# Nanobody substitutions against a VapC ribonuclease

The target is a VapC toxin family PIN domain ribonuclease from Cytophagales.

Target sequence: MLVDTNVIIYVLNGNRELASLIHSKYAYLSVISELELLSFPKIDKKEEFVIHSFIRDMNLIELNDIIKRETIRLRRAYSLKLPDSIVAATALYLNCPLVTADSGFSRVTELDLRLVNPV

Starting nanobody sequence: QVQLVESGGGLVQAGGSLRLSCAASGATYVANLMTWFRQAPGKEREFVAAVGFINGRTTYLPSVKGRFTISRDNAKNTVYLQMSSLKPEDTAVYYCGGYFAPEGNFLNIEEYWGQGTQVTVSS

Backbone model:
């Protein structure tokens, strides 16, 4: 499963239900999640170490030519913002479900979408 | 309050084995990183091993890789260090460590340590 940044943040903040949902040997994250998690202003060395360790524990999927082509296609087809297009393209590249709290992905009918509501 | 309690240390001959345990209580799983460190007399604290919560990925100090195995049981909130082929150089106090967000905000991580358990490897 590809896990979106919003779900990762809920898990890091202590959501046990979501942590149990994504607990597997096949949890992935996109480069978008890596960038978003590490770009919070004024994170200190402890938070950075924990975030890096969390990313290393999950399987990071880098950009490649296939994901780039899919990103361009999805952005044109569904009018997605660039970060969301990369996330969706990564899930399609992996041929796996996308786990997210963002219902905006519902319009990408090609996705195996697993919407979560952490409240 | 997060508490970490180590057990399983002791005296063992070189080539022997020990299994250390660290039970966490009062914790949420927010930080998900559990670690072992060690400190020999007169030396600085040294990283030994870490294990992740989600996929269970492990990291080892090169000098213990292949001899030590870290694992965790999330249902018991416990992490283990299986030590084999022990050497006198492995003699140290072994500390369990964890990183937790007690206020539910991962941008405010706190580091927690146990009291340590003594491992002594005689020649």

All structures and effects on binding described here are computed rather than measured, and they may be mistaken.

1. The starting nanobody, as the first template, receives serine in place of Thr59, valine in place of Tyr99 and phenylalanine in place of Leu107. The calculation disfavors this variant. In the template, Thr59 hydrogen-bonds to target Arg56, Tyr99 lies against target Phe49 and Val50, and Leu107 meets target Phe40. Valine may cover less of that hydrophobic surface, but the variant has no reliable modelled placement.

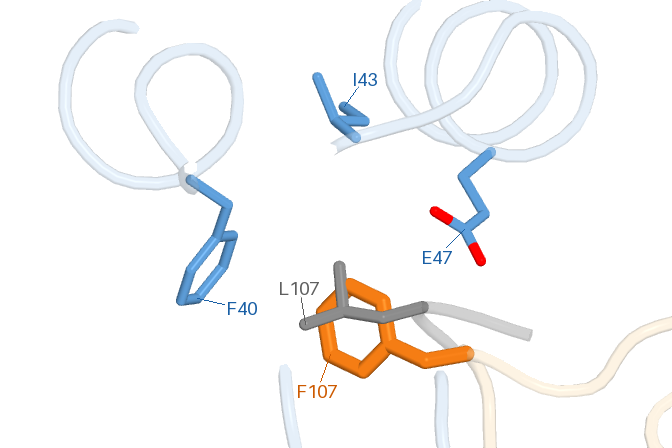
Phenylalanine in place of Leu107 near target Phe40, with the old side chain gray, the new one orange and target residues blue. In every panel, a dashed line is a polar contact in that particular model; the text goes by what most predictions agree on, which may be fewer bonds.

2. Histidine in place of Phe53, phenylalanine in place of Thr58 and aspartate in place of Tyr99 are together predicted to be damaging. The template's Phe53 rests on target Ala19, while Thr58 only grazes the target. The new contacts are uncertain, though a carboxylate would probably suit target Phe49 and Val50 less than the tyrosine ring does.

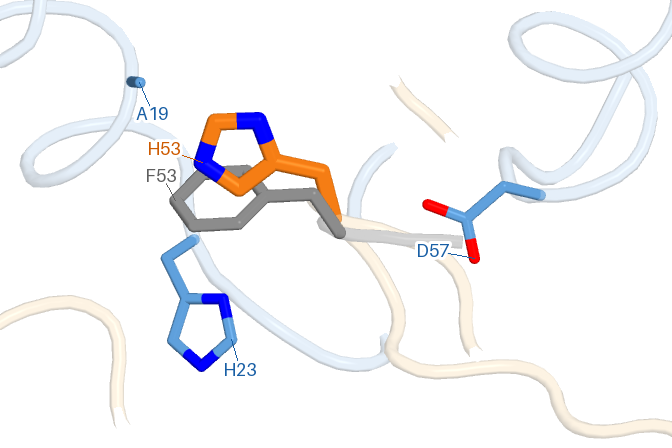
Histidine in place of Phe53, with target Ala19, His23 and Asp57.

3. Leucine in place of Phe53 with lysine in place of Arg57 is favored by the calculation and becomes the template. Leucine keeps the contact with target Ala19. Lysine stays against target Asp57 and adds hydrogen bonds to the target's Asn59 and Arg56 backbone. In CDR1, Val30 and Asn32 gain bonds to the target backbone, while Tyr29 leaves target Arg16. The added bonds may explain the gain, which belongs to the pair.

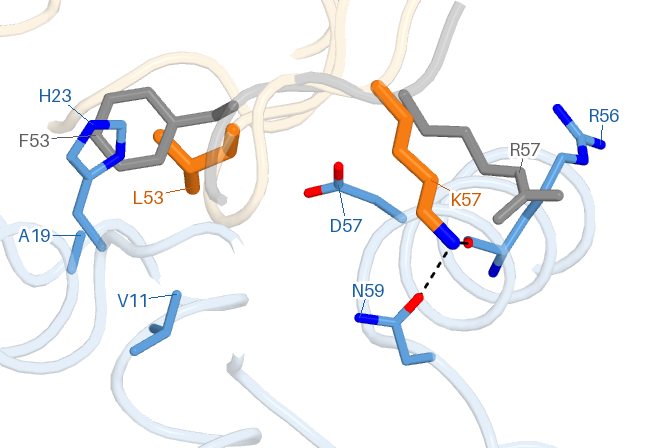
Lysine in place of Arg57 and leucine in place of Phe53, with target Ala19, Arg56, Asp57 and Asn59.

4. CDR3 takes serine in place of Asn105, valine in place of Leu107, glutamate in place of Asn108 and asparagine in place of Ile109. The calculation strongly disfavors the set and yields no dependable complex. Valine may fall short of target Phe40, and the glutamate may repel target Glu47, which Asn108 brushes and Ile109 lies against in the template.

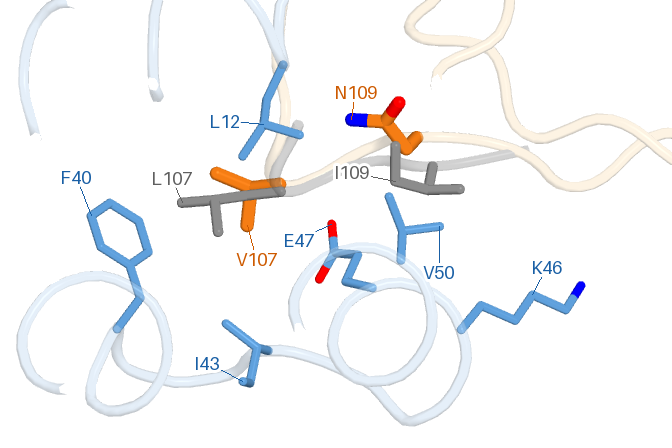
Asparagine in place of Ile109 and valine in place of Leu107, with target Phe40, Lys46 and Glu47.

5. This variant has leucine in place of Asn32, glutamine in place of Asn55, tyrosine in place of Gly56 and serine in place of Asn108. It is predicted to be advantageous, and all four carry forward. Leucine gives up a bond to the target Leu12 backbone but stays on target Val50, a fitting nonpolar partner. Glutamine bonds to the target backbone at Ser24 and Lys25, where the asparagine side chain uses Ala27 and Asp57. Tyrosine reaches target His23, serine stays peripheral, and the CDR3 backbone gains bonds to target Asn13.

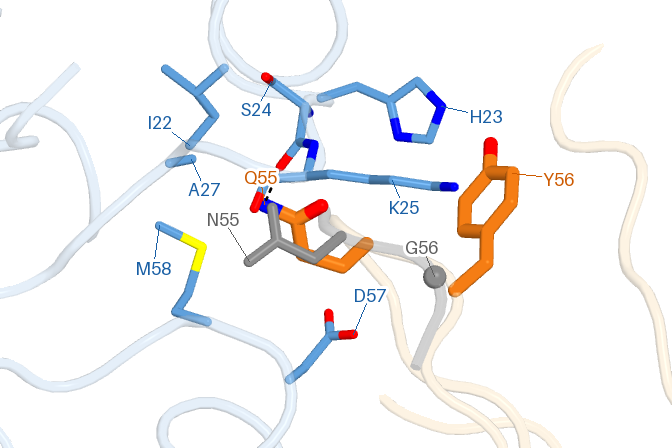
Glutamine in place of Asn55 and tyrosine in place of Gly56, with target His23, Ser24 and Lys25.

6. Methionine in place of Phe106, tyrosine in place of Leu107, arginine in place of Ile109 and leucine in place of Glu110 are predicted to be severely damaging. Phe106 sits among target Ile9, Leu12 and Phe40, whereas methionine meets only target Asn13, and tyrosine loses the leucine's hold on Phe40. Arginine forms a salt bridge with target Glu47, apparently too little to repay the lost hydrophobic packing.

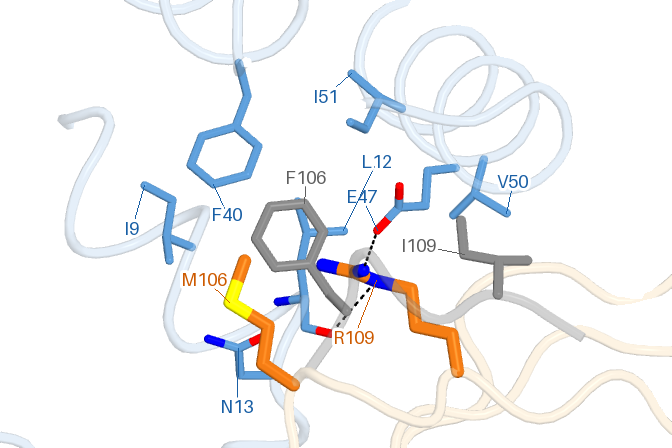
Methionine in place of Phe106 and arginine in place of Ile109, with target Leu12, Phe40 and Glu47.

7. With proline in place of Leu53, proline in place of Thr59 and leucine in place of Phe106, the variant is strongly disfavored. No trustworthy arrangement emerges. Proline cannot reproduce the Thr59 side-chain bond to target Arg56 and may distort CDR2, while leucine may underfill the target's hydrophobic pocket.

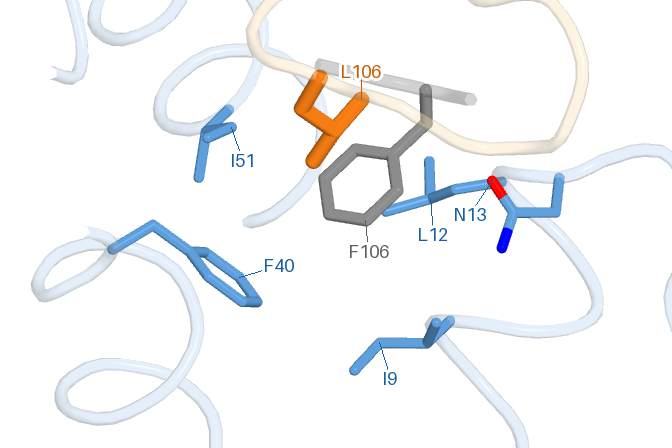
Leucine in place of Phe106, overlaid on the template's pose near target Ile9, Leu12 and Phe40.

8. The template receives phenylalanine in place of Leu33, serine in place of Gly52, lysine in place of Leu53 and leucine in place of Phe106. Heavy damage is predicted, and the binding geometry is unresolved. Losing the Phe106 ring is again a possible cause, as is crowding where Leu33 meets target Phe49.

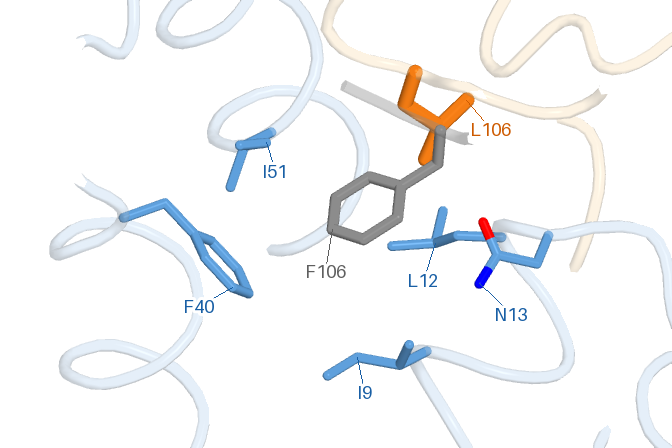
Leucine in place of Phe106, superimposed on the template's pose beside target Leu12, Phe40 and Ile51.

9. CDR2 takes phenylalanine in place of Leu53, leucine in place of Gln55, glycine in place of Tyr56 and arginine in place of Lys57. The calculation disfavors this combination. Phenylalanine finds target Val11, but glycine loses target His23 and arginine lacks the bond to the target Arg56 backbone. Leucine's nonpolar side chain cannot bond to target Ser24 and Lys25, which plausibly adds to the cost.

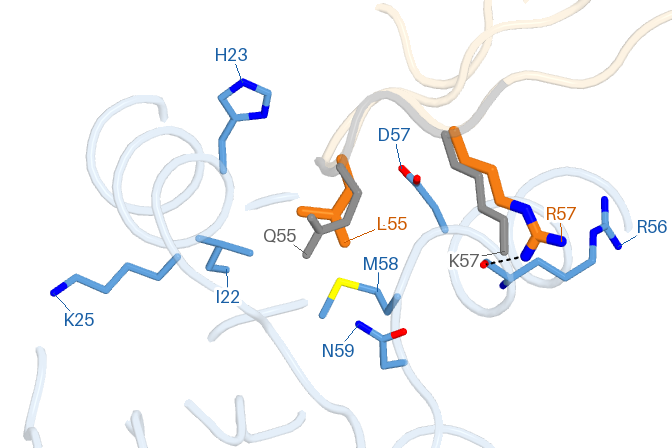
Leucine in place of Gln55 and arginine in place of Lys57, with target Lys25, Arg56 and Asp57.

10. Serine in place of Tyr29, glycine in place of Ala31 and glutamine in place of Tyr56 are favored, giving a new template. Serine touches target Gly14, where Tyr29 has no lasting contact, and position 31 remains unengaged. Glutamine preserves the contacts with target His23 and Asp57, so these need no ring. Binder Leu33, Ile54 and Gln55 gain packing as CDR3 loses some bonds to target Asn13; the contacts offer no single explanation.

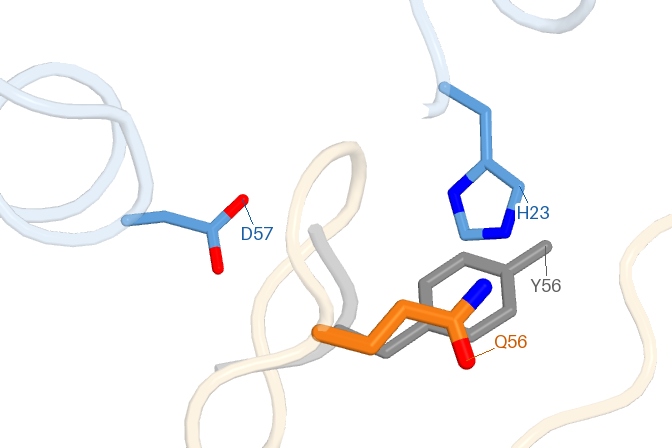
Glutamine in place of Tyr56, with target His23 and Asp57.

11. Glutamate in place of Leu53, threonine in place of Ile54 and methionine in place of Leu107 are predicted to be highly damaging. Ile54 nestles among target Ala19, Ile22, Phe54 and Met58, of which the smaller, polar threonine retains only Ala19. Glutamate also brings negative charge near target Asp57. These changes probably outweigh methionine's added contact with target Ile43.

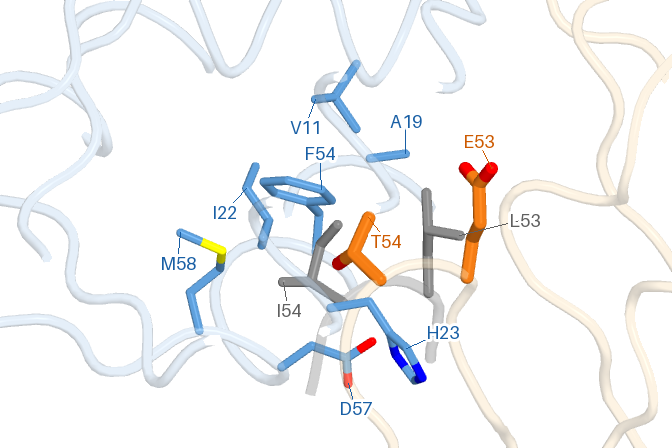
Threonine in place of Ile54 and glutamate in place of Leu53, with target Ala19, Ile22, Phe54 and Asp57.

12. A variant with tryptophan in place of Val30, asparagine in place of Gln56 and tyrosine in place of Gly104 is strongly disfavored. Tryptophan spreads over target Arg16, Ala19 and Ser20, which valine hardly reaches. However, the shorter asparagine loses target His23, tyrosine finds no stable partner, and binder Ile54, Gln55 and Phe106 each lose a contact. Bulk at the edge may unsettle the central residues.

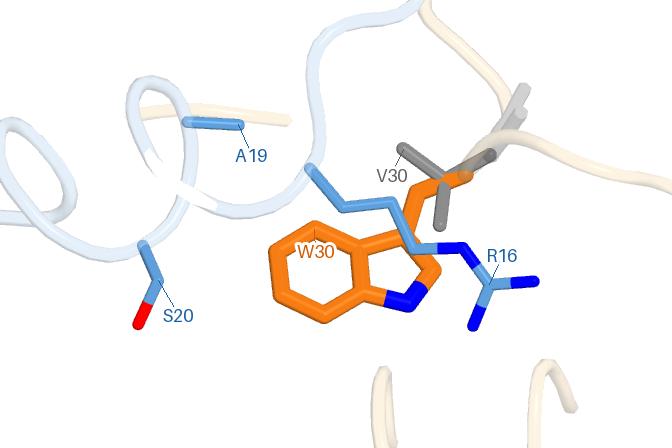
Tryptophan in place of Val30, with target Arg16, Ala19 and Ser20.

13. For aspartate in place of Val30, histidine in place of Gln55 and glutamate in place of Ile109, the prediction is severe damage. The variant cannot be placed reliably. Histidine may miss glutamine's bonds to the target backbone, and glutamate would put an acid where isoleucine lies against target Glu47 and Val50.

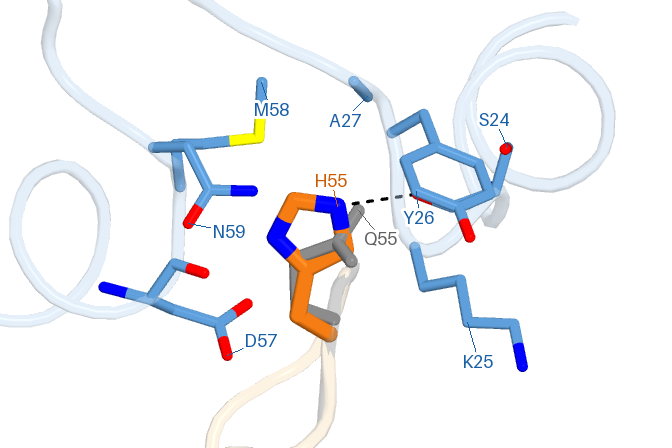
Histidine in place of Gln55, with target Ser24, Lys25 and Asp57.

14. Asparagine in place of Leu32, aspartate in place of Ser108 and phenylalanine in place of Ile109 are heavily disfavored by the calculation. Asparagine loses target Leu12, and aspartate sits close to target Glu47, likely repelling it. Phenylalanine keeps the backbone bonds to target Lys46 and Glu47 but lacks isoleucine's packing against them.

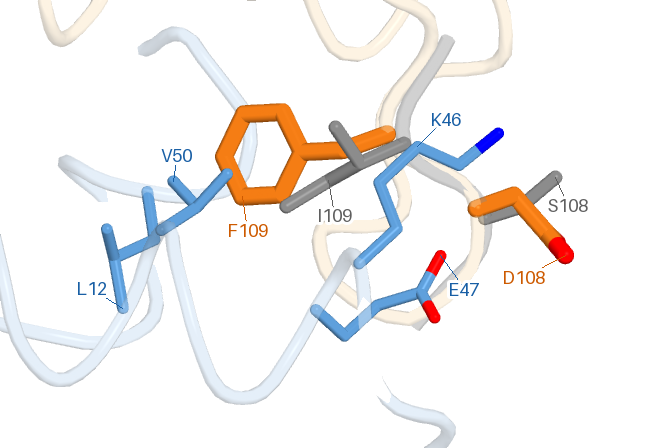
Phenylalanine in place of Ile109 and aspartate in place of Ser108, with target Lys46, Glu47 and Val50.

15. The substitutions are glycine in place of Leu53, lysine in place of Tyr99 and methionine in place of Leu107, and they are predicted to be very damaging. Glycine keeps the backbone bond to target Asp57, and methionine covers target Phe40 and Ile43. Lysine still meets target Phe49 and Val50, but target Lys46 loses both its contact with this position and its salt bridge to binder Glu110. Repulsion between the lysines may contribute, as may a more flexible CDR2.

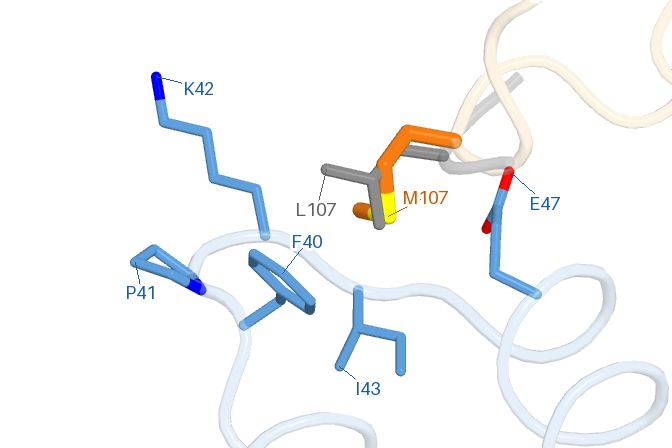
Methionine in place of Leu107, with target Phe40 and Ile43.

16. Valine in place of Ile54, tryptophan in place of Tyr99, tryptophan in place of Phe106 and methionine in place of Leu107 are disfavored. Both tryptophans retain the old partners, with Trp106 also reaching target Ile43, and methionine adds target Lys42. Valine loses target Ala19, and binder Ile109 loses packing against target Lys46. With so much retained, the contacts do not clearly explain the result.

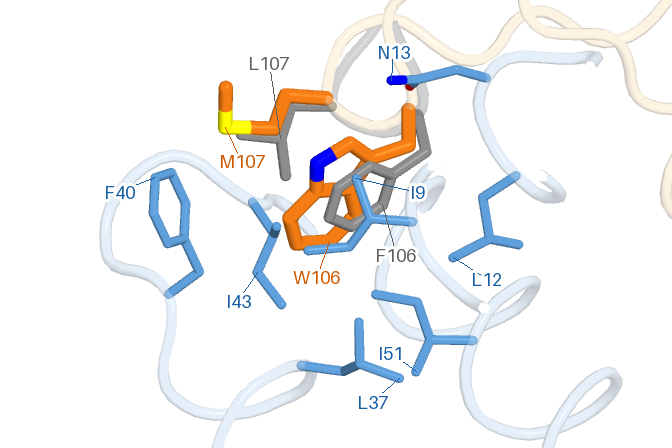
Tryptophan in place of Phe106 and methionine in place of Leu107, with target Ile9, Phe40 and Ile43.

17. CDR1 takes valine in place of Leu32 and proline in place of Leu33, a pair predicted to be damaging. Valine keeps target Val50 and trades target Leu12 for Phe54, while proline retains target Phe49 and Ser53. Binder Gln55 loses its bond to target Ser24 and Ile109 its packing against target Lys46, suggesting a shift in how the nanobody sits.

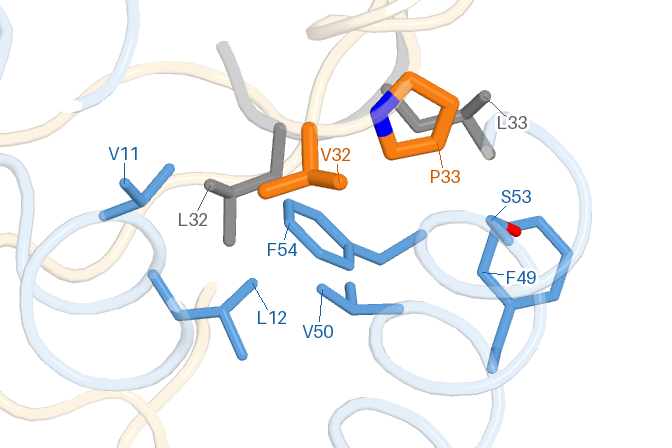
Valine in place of Leu32 and proline in place of Leu33, with target Leu12, Phe49, Val50 and Phe54.

The best design is variant 10, which includes the substitutions carried through from variants 3 and 5. The calculation strongly favors it over the start and models its interface confidently.

Final sequence: QVQLVESGGGLVQAGGSLRLSCAASGATSVGLLMTWFRQAPGKEREFVAAVGLIQQKTTYLPSVKGRFTISRDNAKNTVYLQMSSLKPEDTAVYYCGGYFAPEGNFLSIEEYWGQGTQVTVSS

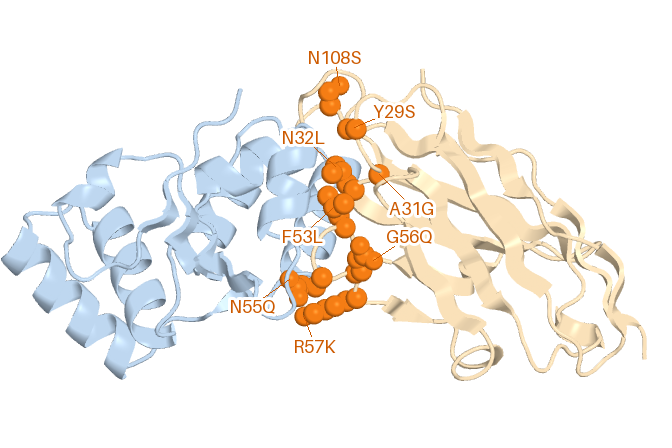
The final complex, with the target pale blue, the binder pale orange and side chains that differ from the start as orange spheres.

Against this target, the predictions favor two hydrophobic anchors: binder Ile54 among target Ala19, Ile22, Phe54 and Met58, and binder Phe106 among target Ile9, Leu12, Leu37, Phe40 and Ile51. Binder Leu107 adds cover on target Phe40. Leucines at binder positions 32 and 33, tyrosine at 99 and isoleucine at 109 line the target helix from Lys46 to Ser53, and binder Glu110 pairs with target Lys46.

In CDR2, the favored pattern is a backbone that hydrogen-bonds to target Asp57, with long polar side chains at positions 55 to 57. Gln55 bonds to the target backbone at Ser24 and Lys25, Gln56 rests on target His23, and Lys57 bonds to target Asn59 and the nearby backbone.

The calculation disfavors variants that shrink either anchor, put a charge at binder position 99, place acids near target Glu47 or Asp57, or introduce prolines into CDR1 or CDR2. Larger side chains with extra contacts do not assure a predicted gain. Every variant combines substitutions, so each preference at a single position remains an inference.